# Mutating a minibinder against a GNAT family acetyltransferase

The target is a GNAT family N-acetyltransferase from Metabacillus fastidiosus. The site spans several strands and nearby helices and loops, with both charged and hydrophobic side chains.

Target sequence: MIRKIDLHNEIYPLLELQKKSYAVEAQLINFPNLPPLKDNVLTLQNSGETFIGYFLNDELAGVLSYENNQNILDICRLFVDPVHFRKGIAGALLNYIVKTAPFAKAVVATGSANIPAIHLYKKLGFIIKEQMFIENGLSIVKLELKN

Starting binder, 94 residues: MSREERLRRAAELLREARRAFEEEDYERFFPAVREALEVMGLASEDREEDLERAERKVKRNPEDESAQMALQVALAIYSEAFRRYLREVEELRR

Backbone model:
């Protein structure tokens, strides 16, 4: 079941899942110097983002968050409980939001090294809009989907 | 404004943006980047969308993961302006 997360009543399961998923994803993309995740109850509640959850038997298994501003759907976060990897949860969340939310275009940015995320976005119809370069050989891929 | 005056102004703005970023002074960073884009002929709706998004998220919480990604996009925009500036300075030396 995919539905909105109640940031008052479900904030602790959300925060716990984000922390768990962040640590495993850092290992999977072999990026050992990722800064520690600094979110807490207050930062999540004040993010300005809408959080949707993938629930299995009333337990939160995956999360997508977004912001919709002036018909631009900004995909902010997408993470899955590591015990539920390879069950298509991330794809289901992404597909749900791109099919149910109103937007002129959906946008997301991620590090160029995050190959799994880039492949997932492209599978859902996103195209690489731009690769942007910053210092120290780092680059970012911007992807978009026009509706 | 002459090409030389424009490039001198761009240099000042790029230095201010770099300094502001290093000091985590985002209230100074974003206006400096915006003006540098105007001076270097790089302003566009796409770039303003990216800068507005980053500025909004950072004002809410600069330590938020989504804010940090948006800020990296803004830093890439700064780098684009800086590379354009360097290219034009090199052309002027010819």
């Amino acid at each position: 079941m995919i539905r909105k997360i109640d940031l008052h009543n479900e904030i602790y399961p959300l925060l716990e899942l984000q922390k768990k998923s962040y640590a495993v994803e850092a290992q999977l993309i072999n990026f050992p110097n990722l800064p520690p995740l600094k979110d807490n109850v207050l930062t999540l509640q004040n993010s300005g983002e809408t959080f949707i959850g993938y629930f299995l038997n009333d337990e939160l298994a995956g999360v997508l968050s977004y912001e919709n501003n002036q018909n631009i759907l900004d995909i902010c976060r997408l993470f899955v409980d590591p015990v539920h990897f390879r069950k298509g949860i991330a794809g289901a969340l992404l597909n749900y939001i791109v099919k149910t939310a109103p937007f002129a275009k959906a946008v997301v940015a991620t590090g160029s090294a995050n190959i799994p995320a880039i492949h997932l976005y492209k599978k859902l119809g996103f195209i690489i809009k731009e690769q942007m370069f910053i210092e120290n050989g780092l680059s970012i891929v911007k992807l978009e989907l026009k509706n | 404004m002459s090409r030389e005056e424009r490039l001198r102004r761009a240099a000042e703005l790029l230095r201010e943006a770099r300094r502001a970023f290093e000091e985590e002074d985002y209230e100074r960073f974003f206006p400096a980047v915006r003006e540098a884009l105007e001076v270097m002929g790089l302003a566009s709706e796409d770039r303003e969308e990216d800068l507005e998004r980053a500025e909004r998220k950072v004002k809410r919480n600069p330590e938020d993961e989504s804010a940090q990604m948006a800020l990296q996009v803004a830093l890439a925009i700064y780098s684009e302006a800086f590379r354009r500036y360097l290219r034009e300075v090199e052309e002027l030396r010819r």

All structures and binding effects here were computed, not measured, and could be mistaken. Each step was made on the baseline, meaning the best design up to then. Mutated residues always belong to the binder.

## Glutamate 65 to alanine

Changing glutamate 65 to alanine tightened the binder's predicted hold. Glu65, in helix 4, had only grazed the target, near Asp39 among others. Alanine settled against the target's Pro35 and Pro36, whose rings probably suited a methyl group better than a carboxylate. This became the baseline.

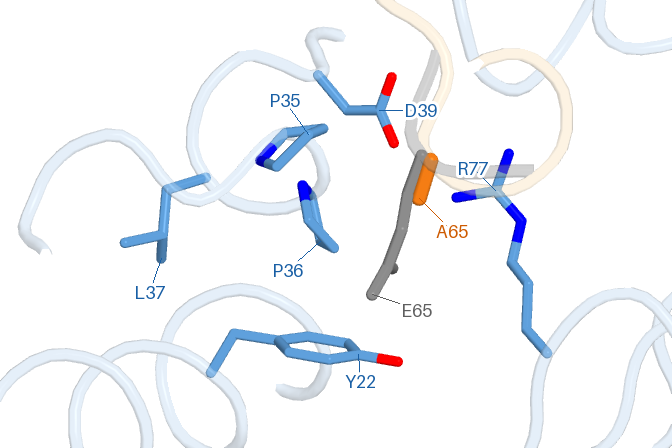
Glutamate 65 to alanine, with the old side chain gray, the new one orange and target residues, including Pro35, Pro36 and Asp39, blue. The close-ups each come from a single predicted structure, whose polar contacts are dashed; some don't hold up in repeat predictions, and the text doesn't count them.

## Glutamate 63 to glycine, tyrosine 78 to tryptophan, phenylalanine 82 to lysine

Here's the deal with this triple variant: it was predicted to bind better. Gly63, in the loop before helix 4, made a backbone-to-backbone hydrogen bond with the target's Lys38, which glutamate had only brushed. In helix 4, Trp78 leaned on the target's Glu135 and Lys82 formed a salt bridge with it, where the old residues had offered little. Any of these could have helped, and all were kept.

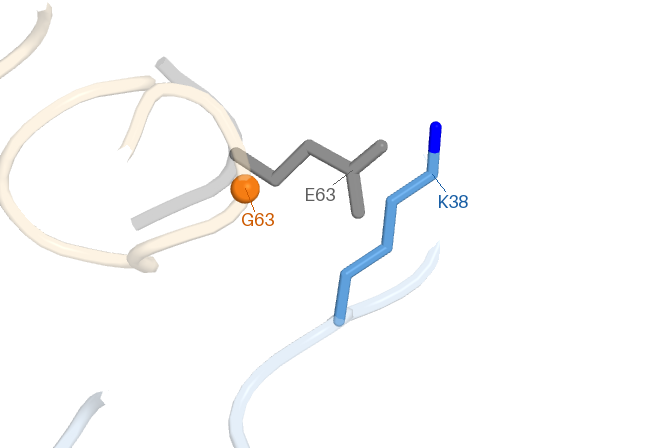
Glutamate 63 to glycine, beside the target's Lys38.

## Asparagine 61 to glutamate, glutamine 72 to leucine

Predicted binding went up with this pair. The partners stayed the same: loop residue 61 rested on the target's Thr43, and residue 72, in helix 4, on its Ile134. Leucine is a more natural neighbor for isoleucine than a polar amide is, but neither mutation was tested alone. Both joined the baseline.

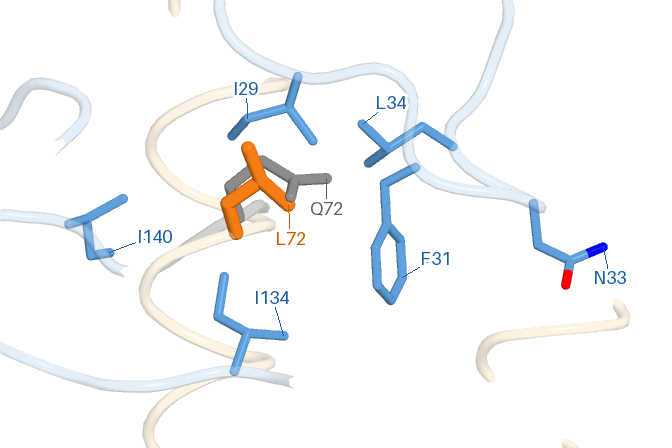
Glutamine 72 to leucine, with the target's Phe31, Leu34, Ile134 and Ile140.

## Arginine 18 to isoleucine

When arginine 18 became isoleucine, the modelled complex was weaker. Arg18 had reached from helix 1 to form a salt bridge with the target's Glu135, while the shorter, uncharged isoleucine found no lasting partner. Losing that pairing was the likely cost, and arginine stayed.

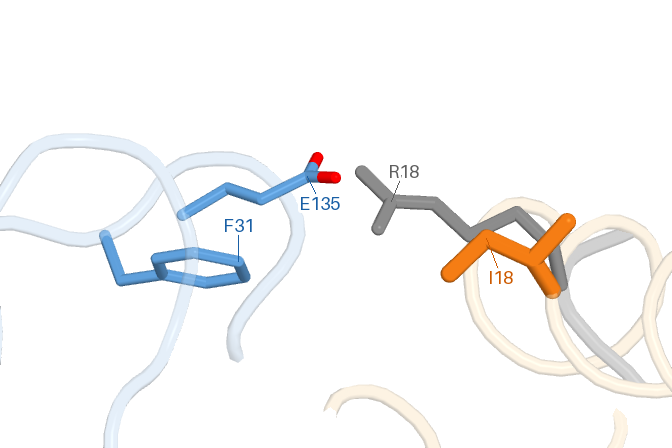
Arginine 18 to isoleucine, near the target's Phe31 and Glu135.

## Aspartate 64 to tyrosine

With tyrosine replacing aspartate 64, predicted recognition was poorer than in the baseline. This loop aspartate had paired with the target's Arg77 while sitting close to its acidic Asp39 and Glu49. Tyrosine gave up both the attraction and the repulsion and lay against the target's Ser47. The ring may have been too bulky here, and it was dropped.

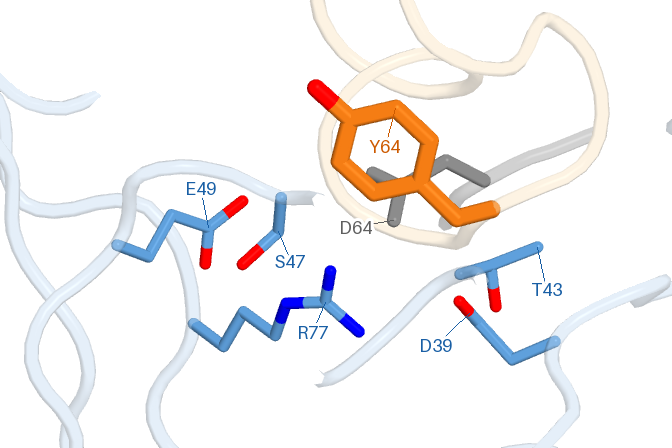
Aspartate 64 to tyrosine, among the target's Asp39, Ser47, Glu49 and Arg77.

## Serine 66 to arginine

Swapping serine 66 for arginine loosened the computed hold. The serine, in helix 4, had made only glancing contact. Arginine gained a salt bridge to the target's Glu25, hydrogen-bonded to the backbone of Cys76, and pressed on Cys76 and Arg77. Those gains don't explain the result, though crowding next to another arginine might. Serine stayed.

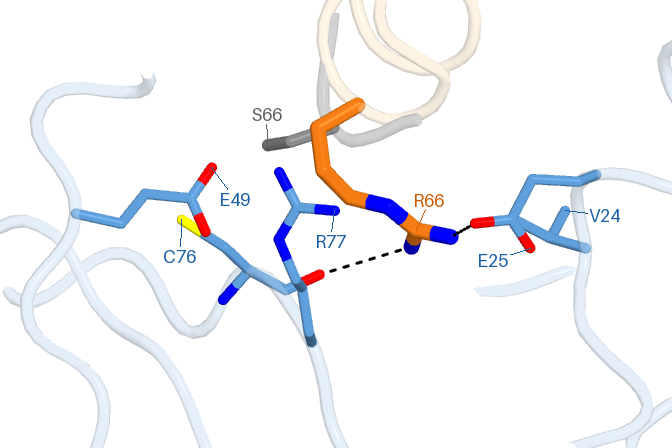
Serine 66 to arginine, with the target's Glu25, Cys76 and Arg77.

## Glycine 63 to tryptophan

The tryptophan 63 variant was expected to bind worse. Glycine now barely met the target, whereas tryptophan lay on its Pro35 and Lys38 and made the backbone hydrogen bond to Lys38. The contacts give no reason for the decline. Perhaps the loop benefited from glycine's backbone freedom, and glycine was retained.

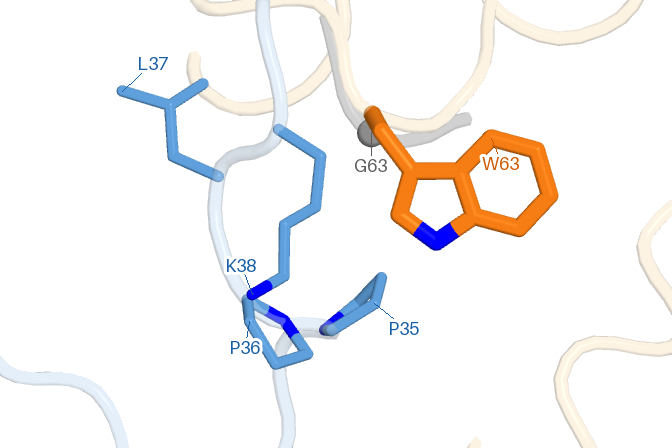
Glycine 63 to tryptophan, alongside the target's Pro35 through Lys38.

## Leucine 75 to asparagine, alanine 76 to asparagine

Predicted binding fell sharply with these asparagines in helix 4. Position 75 lost its contact with the target's Ile134, while position 76 still touched Met132 and Ile134. The binder shifted, and its Arg18 no longer paired with the target's Glu135. Polar amides probably paid a price for shedding water against this greasy patch. Neither was kept.

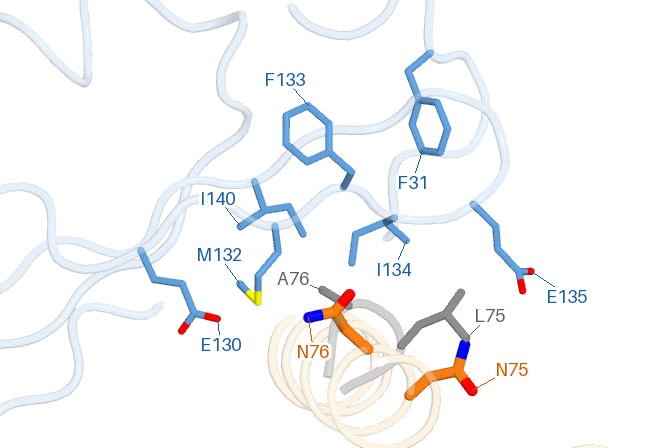
Leucine 75 and alanine 76 to asparagine, facing the target's Met132, Ile134 and Glu135.

## Glutamate 22 to arginine, glutamate 24 to aspartate

With this pair introduced, the modelled complex was essentially no different. Neither position, in helix 1 and the following loop, held steady contact before or after. The salt bridge between the binder's Arg47 and the target's Glu130 disappeared, as it had in several weaker variants, so its loss alone seemed a poor explanation for those. The baseline stood.

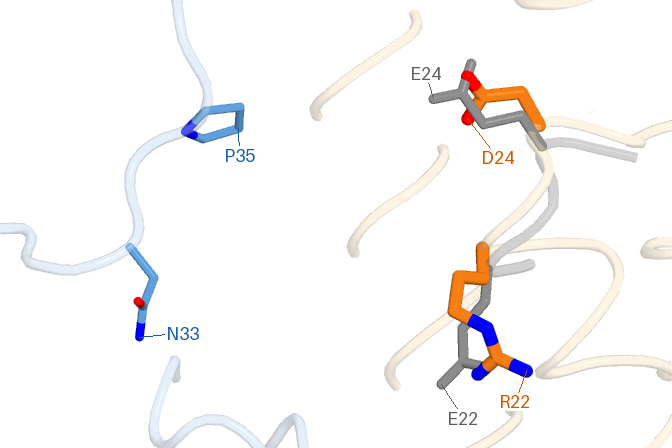
Glutamate 22 to arginine and glutamate 24 to aspartate, with the target's Asn33 and Pro35.

## Aspartate 50 to isoleucine, methionine 69 to histidine

In this variant, predicted recognition was far poorer. In helix 3, Ile50 traded a salt bridge with the target's Lys142 for packing against Lys142 and Met132. In helix 4, His69 hydrogen-bonded to the backbone of the target's Ala109, where methionine had nestled. Either the lost charge pair or the polar ring could have been responsible. Both were discarded.

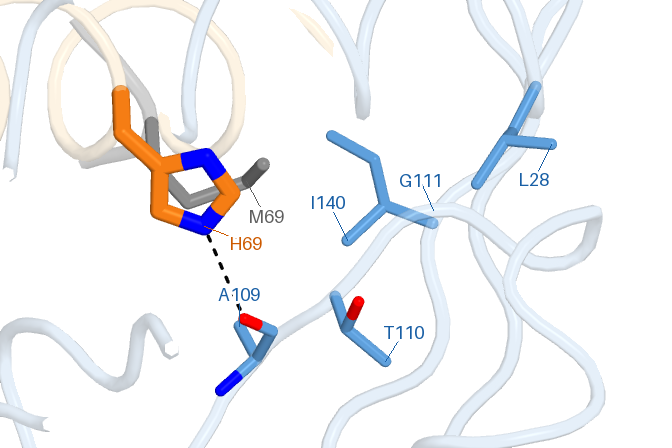
Methionine 69 to histidine, near the target's Ala109, Thr110 and Ile140.

## Aspartate 46 to glutamate, proline 62 to alanine

These mutations left the computed hold looser. Asp46, in helix 3, had just grazed the target's Lys129. The longer glutamate reached Lys142 but also approached the like-charged Glu130. Ala62 only skimmed the target's Pro35, and may have relaxed a loop that proline had stiffened without steadily touching the target. The effects couldn't be separated, and neither mutation was kept.

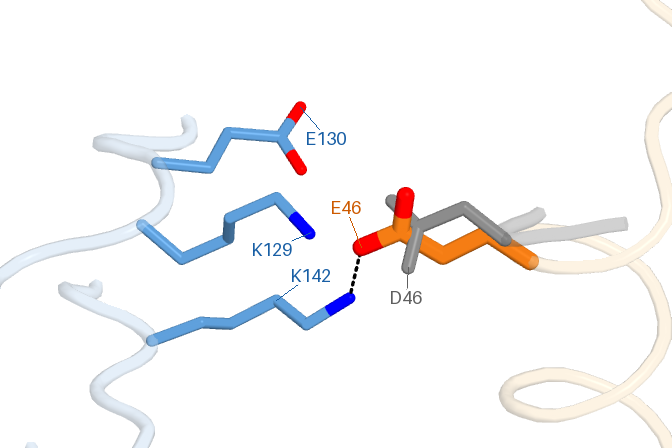
Aspartate 46 to glutamate, with the target's Lys129, Glu130 and Lys142.

## Leucine 75 to tyrosine

The deal with tyrosine at 75 was that it was predicted to bind about the same. It preserved leucine's contact with the target's Ile134 and added packing and a hydrogen bond with Glu135, but the binder's Leu72 came off Ile134. Gain and loss may have cancelled. Leucine remained.

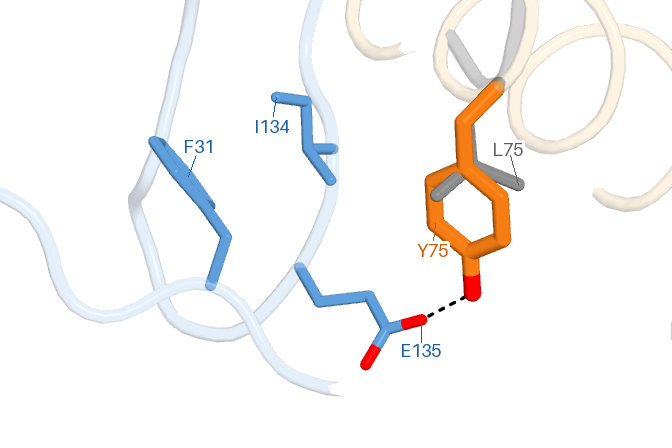
Leucine 75 to tyrosine, beside the target's Phe31, Ile134 and Glu135.

## Phenylalanine 21 to tyrosine, glutamate 52 to threonine, alanine 65 to leucine

Predicted binding stayed roughly put with this trio. Position 21, in helix 1, remained off the interface, and position 52, in helix 3, lost a faint contact with the target's Asn69. Leu65 kept the backbone hydrogen bond that alanine had been making to the target's Asp39, and reached Tyr22 and Leu37. A larger hydrophobic group seemed tolerable there, but the baseline stood.

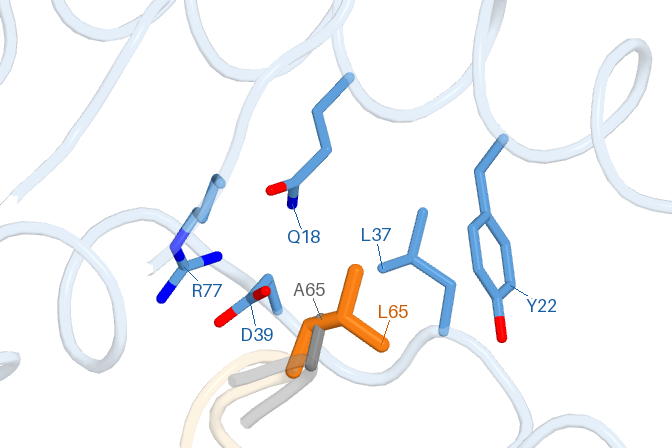
Alanine 65 to leucine, with the target's Tyr22, Leu37 and Asp39.

## Aspartate 64 to serine

When aspartate 64 became serine, the modelled complex was tighter. Like tyrosine, serine gave up the salt bridge to the target's Arg77 and removed the charge near Asp39 and Glu49. But it tucked against the target's Thr43, and the binder's Ala65 again sat on Pro35 and Pro36. Removing the charge apparently paid off when the replacement was small. This became the baseline.

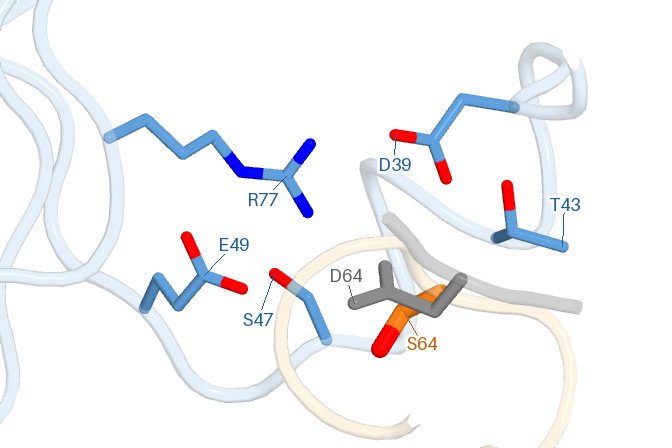
Aspartate 64 to serine, among the target's Asp39, Thr43, Glu49 and Arg77.

## Alanine 65 to glycine, alanine 76 to leucine

Predicted recognition was poorer with this pair. Gly65 kept the backbone hydrogen bond to the target's Asp39 but lost both proline contacts. Leu76 touched the target's Ile134 as well as Met132, while the binder's Arg18 lost its bridge to Glu135. The missing methyl, the added bulk or both could have hurt. Both alanines stayed.

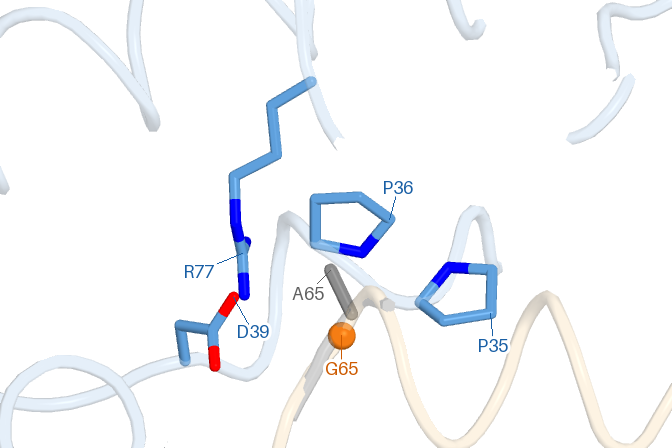
Alanine 65 to glycine, with the target's Pro35, Pro36 and Asp39.

## Arginine 53 to tyrosine, arginine 56 to threonine, alanine 76 to valine

The predicted hold was far looser with these mutations. The variant couldn't be placed reliably on the target, so its contacts were unknown. In the baseline, Arg53 and Arg56 of helix 3 had paired with the target's Asp74 and Glu67, respectively, and Ala76 had rested on Met132. Removing those charges was a plausible cause, but β-branched valine might also have fitted poorly. None was kept.

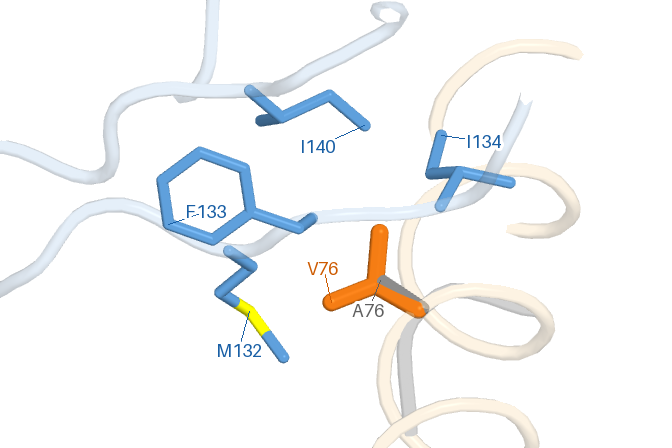
Alanine 76 to valine, laid onto the baseline's pose, with the target's Met132, Ile134 and Ile140.

## The resulting design

The best design was the one made by changing aspartate 64 to serine, and it also carried Glu61, Gly63, Ala65, Leu72, Trp78 and Lys82. It was predicted to bind far better than the start, with a confidently modelled interface, although the earlier contacts of Trp78 and Lys82 were not evident in it.

Final sequence: MSREERLRRAAELLREARRAFEEEDYERFFPAVREALEVMGLASEDREEDLERAERKVKREPGSASAQMALLVALAIWSEAKRRYLREVEELRR

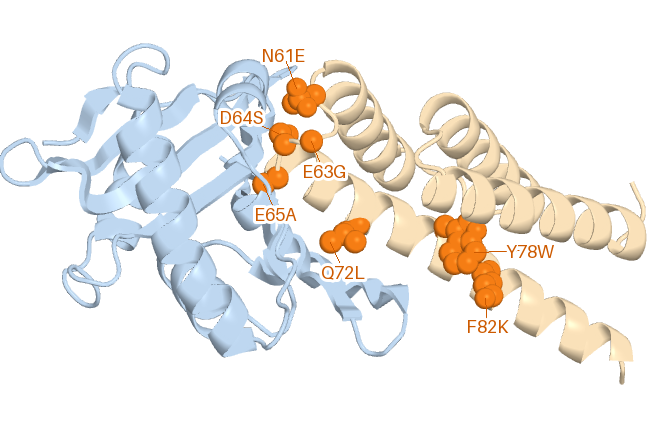
The final complex, with the target pale blue, the binder pale orange and side chains differing from the start as orange spheres.

## What this target wants from a binder

The predictions favored complementary charges along helix 3: binder Arg53, Arg56 and Lys57 facing the target's Glu67 and Asp74, and binder Asp46, Glu49 and Asp50 facing its Lys129, Lys105 and Lys142. Most of these were never tested individually. Arg18, opposite the target's Glu135, was, and it appeared worth keeping.

On helix 4, they favored nonpolar side chains against the target's Met132, Ile134 and Ile140: Leu72, Val73, Leu75 (or tyrosine) and Ala76. Every variant replacing Ala76 fared worse, though always alongside other mutations.

Around the loop, they favored small residues: Gly63, Ser64 by the target's Thr43, Ala65 on its Pro35 and Pro36, and Ser66 by its Cys76. They argued against bulk at 63, 64 and 66, acids at 64 and 65, and asparagines at 75 and 76 together, even where a substitution brought new contacts.